Client: The target is single-stranded DNA-binding protein, with this sequence: MNSVQLMGNLARDPEIRFTKTGKAVARFTVACTRTYVPAGSQEQRELTDFIPCVAWGNLAESCGNNLAKGSRVFVEGRISVRSYETAEGQKRYVTEVVADFVGQTLGSDSRQFSAQPASPQQGPASSGSGFDGLGSDSDEEIPF

The starting design is a 74-residue minibinder: SRILRIRRFFEELLRTGRILDAFFELIDFMEEQGMDKEADKFFDEFSRARNYKEEVRIFYKYMRRFIRRLAERQ

Modelled complex:
């Protein structure tokens, strides 16, 4: 079984592209934040995972039409793992969720683009280069 | 030649892990050559691929069809 469920906020507006015949693909990143209290501490800390997602067809079009940076969403889909080789000969892996379902929470208004999650705006990556799925900033290069 | 430059363009995208970018660019190139029906098939097959190995196989299947069409028009 290859099934995943995510809930979080979009880190940026979805990137959507269309063919001439109107078929669509959308790419977006879901910021999934949880809180915890580290051992020996009374301070609450946050952990945010930036999960790249892809949607196809009518779902992609719906994502492009209805979602924006900060939109709170539920995503159900499957894990897709891609590999490539760097110029130095090192194998790298890119992991994405292929979405089968995307829903917005009740009371969420996609036209309110000023709504932002607390954690991703404070992150160092604000451009698409930091979220290309190459894993360059936070991943120690771990050879396999 | 033009065919060699196009092959290198796509191979660079794949080499740097950008297969979704390569997919969409090949769709655009195919549509520019009037291969709209084949581009639709490519889209449908690629979107249903279950893993990266299938994505790459499907990409090269349609890349070869595109290259053949381009060579026939020269």
């Amino acid at each position: 079984m290859n099934s995943v469920q995510l809930m979080g906020n979009l880190a940026r507006d979805p990137e959507i592209r269309f063919t001439k015949t109107g078929k669509a693909v959308a790419r977006f990143t879901v910021a999934c934040t949880r809180t915890y209290v580290p051992a020996g501490s009374q301070e609450q800390r946050e952990l945010t995972d930036f999960i790249p997602c892809v949607a196809w067809g009518n779902l992609a079009e719906s994502c492009g039409n209805n979602l924006a940076k900060g939109s709170r969403v539920f995503v159900e889909g499957r894990i897709s793992v891609r590999s490539y080789e760097t110029a130095e000969g090192q194998k790298r892996y890119v992991t994405e969720v292929v979405a089968d379902f995307v829903g917005q929470t009740l009371g969420s208004d996609s036209r309110q683009f000023s709504a932002q999650p607390a954690s991703p705006q404070q992150g160092p990556a604000s451009s698409g280069s930091g979220f290309d799925g190459l894993g360059s900033d936070s991943d120690e290069e771990i050879p396999f | 030649s033009r065919i060699l430059r196009i092959r290198r363009f796509f191979e660079e995208l794949l080499r740097t892990g950008r297969i979704l970018d390569a997919f969409f660019e090949l769709i655009d190139f195919m549509e520019e050559q009037g291969m709209d029906k084949e581009a639709d098939k490519f889209f449908d097959e690629f979107s249903r691929a279950r893993n990266y190995k299938e994505e790459v196989r499907i990409f090269y299947k349609y890349m070869r069809r595109f290259i053949r069409r381009l060579a026939e028009r020269q």

How does it sit on the target?

Consultant: The structures here are predictions, and every binding outcome is inferred from them, not measured. The binder lays helices 2 and 3 across the target's strands and loops. Its L20, F23, F43, F46 and S47 gather around target W56. Nearby, binder D21, D44 and E55 form salt bridges with target R27, K23 and R82, respectively. On one side, binder E31 and D40 hydrogen-bond to the target loop carrying K20 and T21. On the other, binder I19 and Y52 rest against target R82.

Client: What does F43→Y in helix 3 do?

Consultant: The modelled interaction gets stronger, and this design becomes the running best. Binder F43 lies against target T19, K23, A24 and W56. Tyrosine keeps all but T19 and adds hydrogen bonds to the backbone of target A24 and G57. The likely benefit is that its hydroxyl finds polar partners while the ring goes on covering the tryptophan.

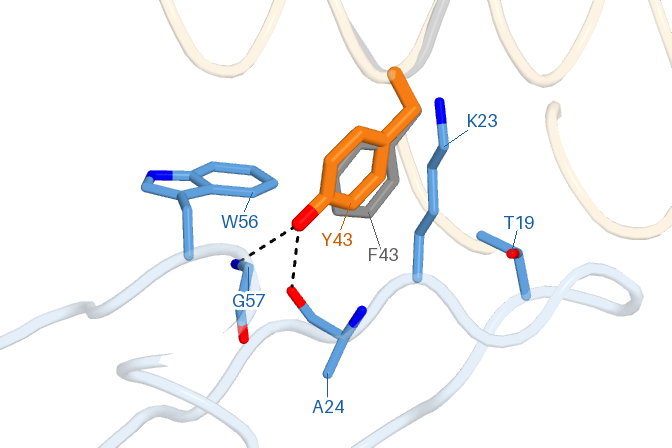
F43→Y, with the old side chain gray, the new one orange, and target T19, K23, A24, W56 and G57 blue. In every panel, a dashed line is a polar contact in that particular model; the text counts only contacts that most of the models share.

Client: And A49→Q, in the loop after helix 3?

Consultant: Predicted affinity is about the same, so the running best keeps alanine. The backbone hydrogen bond from binder A49 to target R78 gives way to a glancing contact. The pose also shifts, bringing binder E31 against target T19, which may offset the loss.

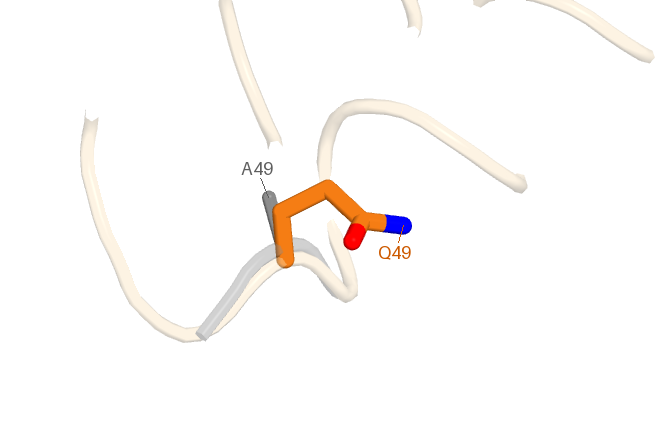
A49→Q, with no target residue near enough to be drawn.

Client: How about two loop edits together, G17→W and A49→E?

Consultant: That design underperforms in silico and is set aside. Binder G17 only grazes target Y84, whereas tryptophan lies against both S83 and Y84. Binder E31 also gains contact with target T19, and binder D36 pairs with target K20. However, E49 loses the hydrogen bond to target R78. The glutamine design loses it too at no net cost, so that alone is a poor explanation, and either edit could be responsible.

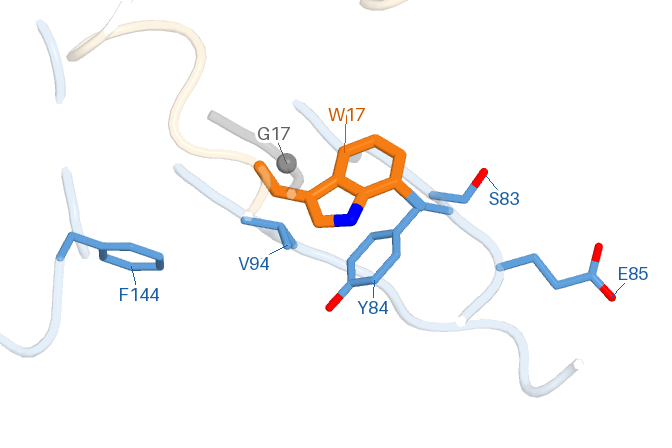
G17→W near target S83, Y84, E85 and V94.

Client: What happens with E31→H, D40→Y and E55→D, in helices 2, 3 and 4?

Consultant: Predicted affinity is far lower, and none of these edits is kept. In the running best, binder E31 hydrogen-bonds to the backbone of target K20, D40 to target T21, and E55 pairs with target R82. The variant cannot be placed reliably, so its contacts are unknown. Disturbing several polar anchors at once is a plausible cause.

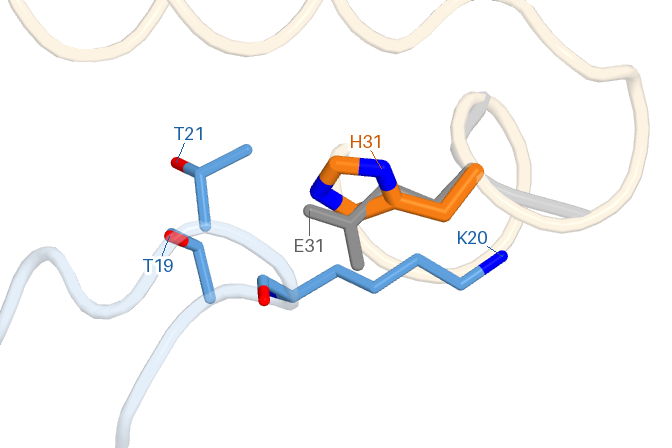
E31→H near target T19, K20 and T21, with the variant laid onto the earlier design's pose.

Client: What about F24→L in helix 2?

Consultant: The modelled interface improves, and leucine is carried forward. Both side chains sit against target R17 and V25, so those contacts need no aromatic ring. Binder E31 also settles against target T19. Perhaps the smaller hydrophobic side chain lets the helix seat more comfortably on the strands.

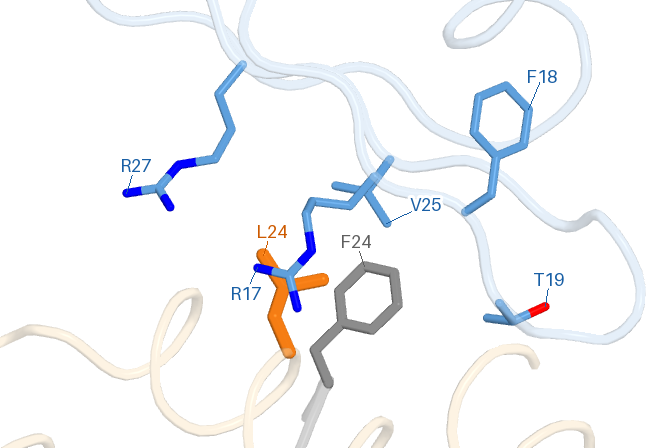
F24→L among target R17, F18, T19, V25 and R27.

Client: How does D36→L in helix 3 fare alongside V56→L in helix 4?

Consultant: The pair outperforms the running best in silico, and both edits stay. Binder D36 hardly reaches target K20, but leucine rests against it. Lysine has a long hydrocarbon stem, so a nonpolar neighbour can suit it. Binder position 56 has no lasting target contact with either side chain, though it could affect the binder's own packing. The two contributions cannot be separated.

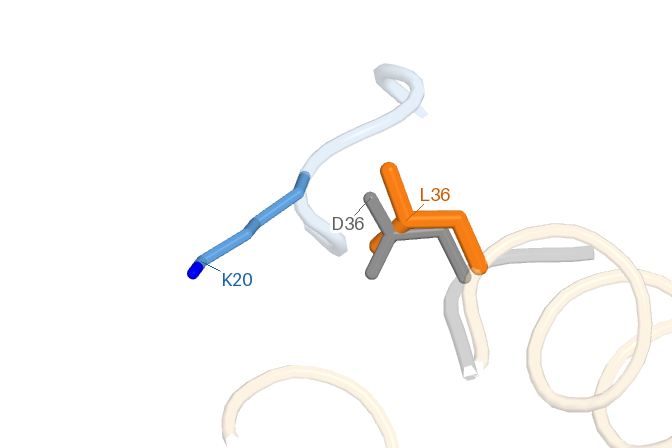
D36→L beside target K20.

Client: And T16→A in helix 1, combined with E31→H?

Consultant: The modelled interaction gets weaker, so the running best stands. Binder position 16 only brushes target Y84 either way. Histidine at 31 preserves the contacts with target T19 and K20 but loses glutamate's hydrogen bond to the K20 backbone. That is the likeliest cost, although the edit is not isolated. A new contact between binder D40 and target K23 does not rescue the design.

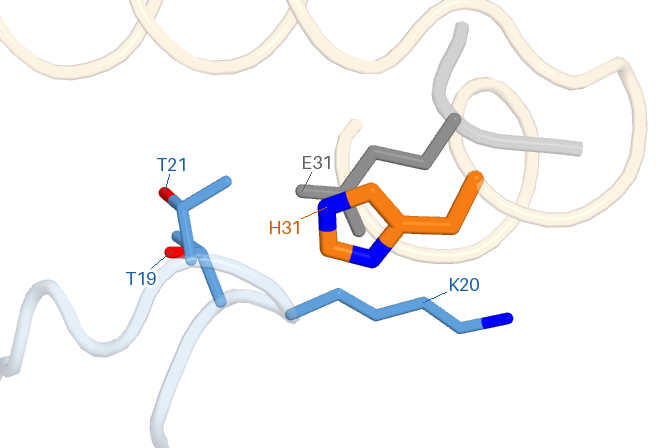
E31→H beside target T19, K20 and T21.

Client: What does E32→D in helix 2 change?

Consultant: Predicted affinity holds about level, and the edit is not adopted. Binder E32 has no consistent partner on the target, while aspartate forms a salt bridge with target K20. Such a pair may gain little overall, because both charges give up some contact with water to form it.

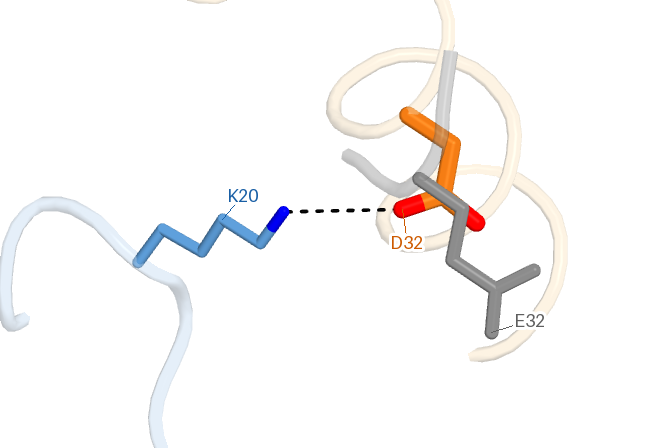
E32→D beside target K20.

Client: Suppose helix 2 takes D21→N, L24→Y and E31→D together?

Consultant: The modelled interface deteriorates sharply, and the design is dropped. Neutral N21 turns the salt bridge with target R27 into a hydrogen bond. Binder Y24 keeps target R17 and V25 and reaches R27 too, restoring bulk where leucine does better than phenylalanine. The shorter D31 still bonds to the backbone of target K20 but loses T19. Any of these could contribute.

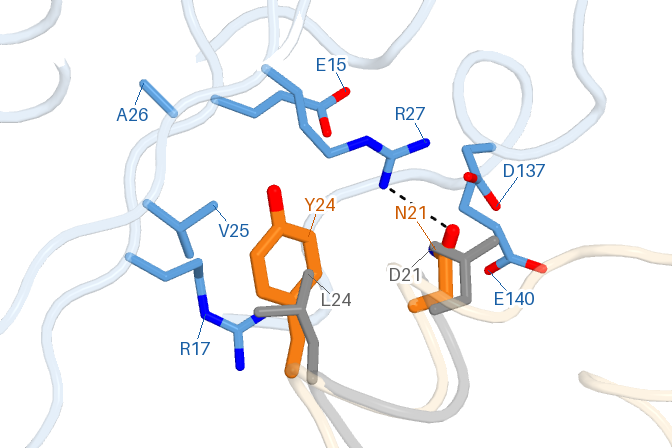
L24→Y and D21→N with target residues including R17, V25 and R27.

Client: What about D40→L with F46→M, both in helix 3?

Consultant: The modelled interaction gets much weaker, and neither edit is retained. Binder D40 hydrogen-bonds to target T21, and F46 lies against target W56. No dependable arrangement emerges for the variant, so only chemistry offers a guide: leucine's side chain cannot make that bond, and methionine lacks a flat ring. Both designs that replace D40 fare very poorly, but both carry other edits.

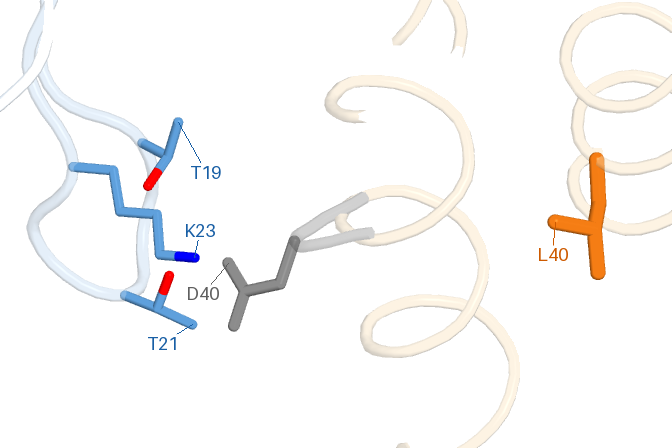
D40→L near target T19, T21 and K23, with the variant laid onto the earlier design's pose.

Client: How do L20→I and D28→E in helix 2 work out with Y52→F in helix 4?

Consultant: Predicted affinity is higher, and all three enter the running best. Binder I20 keeps target R27 and W56 while exchanging V54 for R82. Binder E28 preserves the salt bridge to target R17 with a longer reach. F52 meets target R82 and S83 as tyrosine does, so those contacts need no hydroxyl. The gain may reflect a finer fit, but no single edit can take the credit.

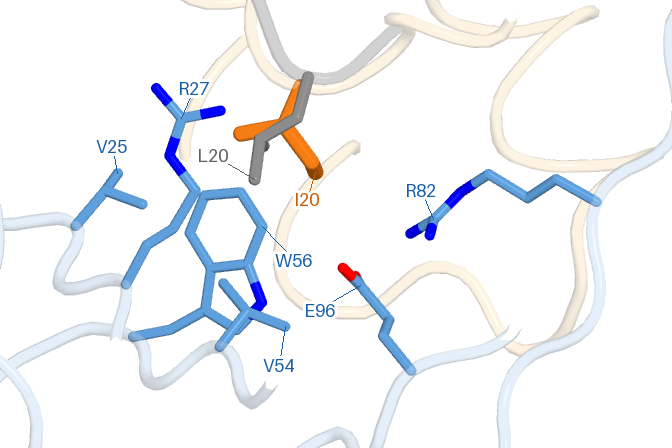
L20→I among target residues including R27, V54, W56 and R82.

Client: And F52→L on its own?

Consultant: It underperforms in silico, so phenylalanine stays. Leucine still touches target R82 but no longer S83. The broad ring probably spans this stretch of strand better than a shorter, branched side chain.

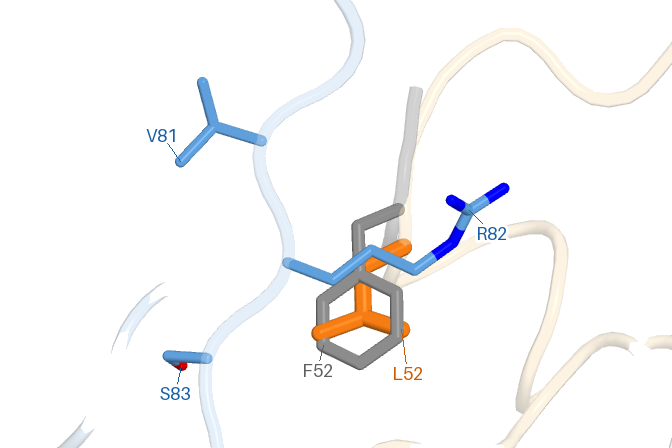
F52→L beside target V81, R82 and S83.

Client: What comes of R15→K in helix 1?

Consultant: The modelled interaction is essentially unchanged, and arginine remains. Binder R15 skims target Y84, E85, T86 and A87, and lysine skims all but A87. Exchanging one positive side chain for another at such a loose edge appears to matter little.

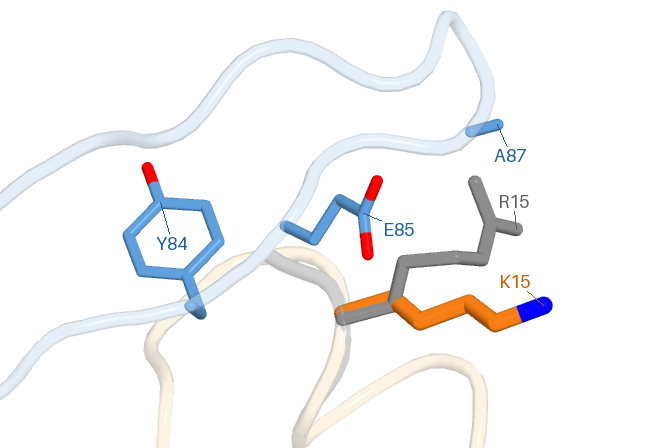
R15→K near target Y84, E85 and A87.

Client: What about F46→S in helix 3?

Consultant: Predicted affinity is lower, so the running best keeps F46. Its ring presses against target W56, which the small, polar serine scarcely reaches. Binder I20 and F23 also lose that tryptophan, and L36 loses target K20, although binder E25 gains a salt bridge with target R17. This suggests that F46 helps hold the surrounding hydrophobic cluster against the target.

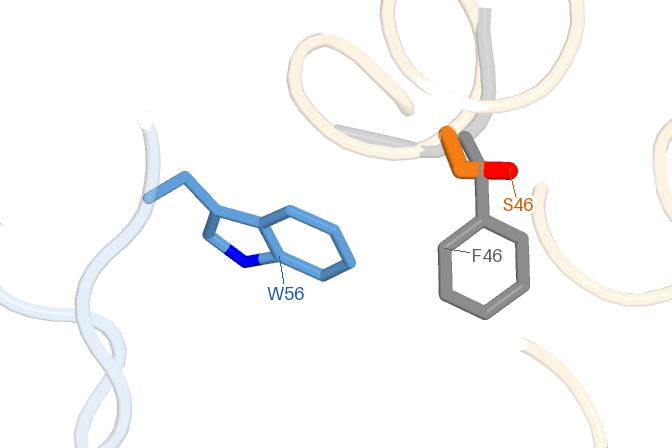
F46→S beside target W56, with the old binder laid onto the new pose.

Client: How does the combination of D44→Q, R50→Q and F52→I do?

Consultant: The modelled interface deteriorates, and the edits are discarded. In helix 3, Q44 gives up the salt bridge with target K23. Binder loop position 50 stays at the fringe of target R78. I52 loses target S83, just as leucine does there. Binder I20 also slips from target W56 and R82 onto V54. The missing charge and the missing ring are both plausible causes.

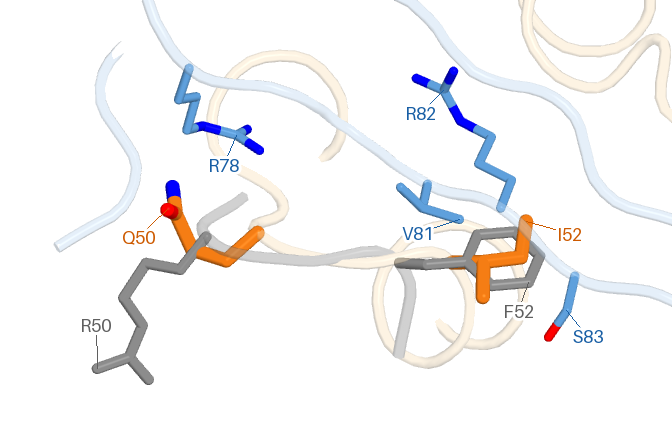
F52→I and R50→Q near target R78, V81, R82 and S83.

Client: And F23→L in helix 2?

Consultant: It performs about equally in silico, so F23 is retained. Leucine maintains the contact with target W56, though binder L36 loses target K20. A sizeable nonpolar side chain seems sufficient here, with or without a ring.

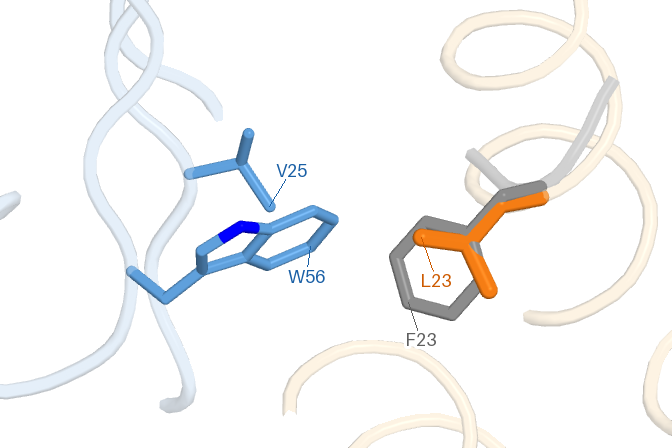
F23→L beside target V25 and W56.

Client: Which design is best overall?

Consultant: The one carrying L20→I, F24→L, D28→E, D36→L, F43→Y, Y52→F and V56→L. It far outperforms the starting design in silico, and its interface is predicted with confidence. Its sequence is: SRILRIRRFFEELLRTGRIIDAFLELIEFMEEQGMLKEADKFYDEFSRARNFKEELRIFYKYMRRFIRRLAERQ

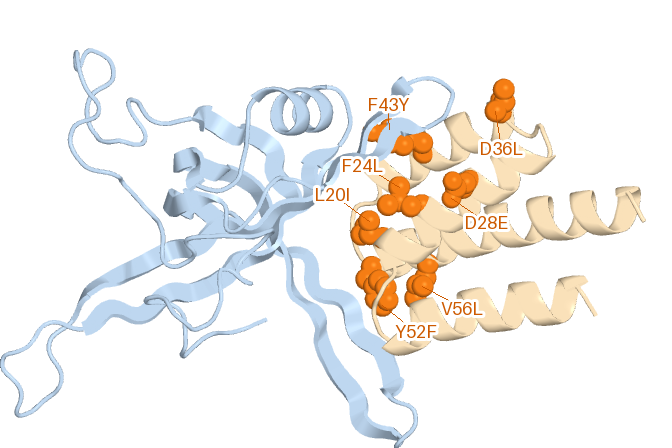
The final complex, with the target pale blue, the binder pale orange and side chains that differ from the start as orange spheres.

Client: So what does this target want from a binder?

Consultant: The predictions favor a hydrophobic cluster around target W56, built from binder I20, F23, Y43 and F46. Position 23 tolerates leucine, while 43 benefits from tyrosine, which also bonds to the target backbone. They prefer leucine to phenylalanine at binder 24, against target R17 and V25, and an aromatic ring at binder 52, across target R82 and S83.

Around that cluster, the favored design sets acidic D21, E28, D44 and E55 against target R27, R17, K23 and R82, respectively. It holds the target's K20 and T21 loop through hydrogen bonds from binder E31 and D40, with L36 alongside. Support for these positions is less direct, because they change only in combinations.

The predictions argue against serine at binder 46, a branched aliphatic side chain at 52, and combinations that strip away the acidic anchors. An extra contact at the rim, even a salt bridge, does not by itself mean higher predicted affinity.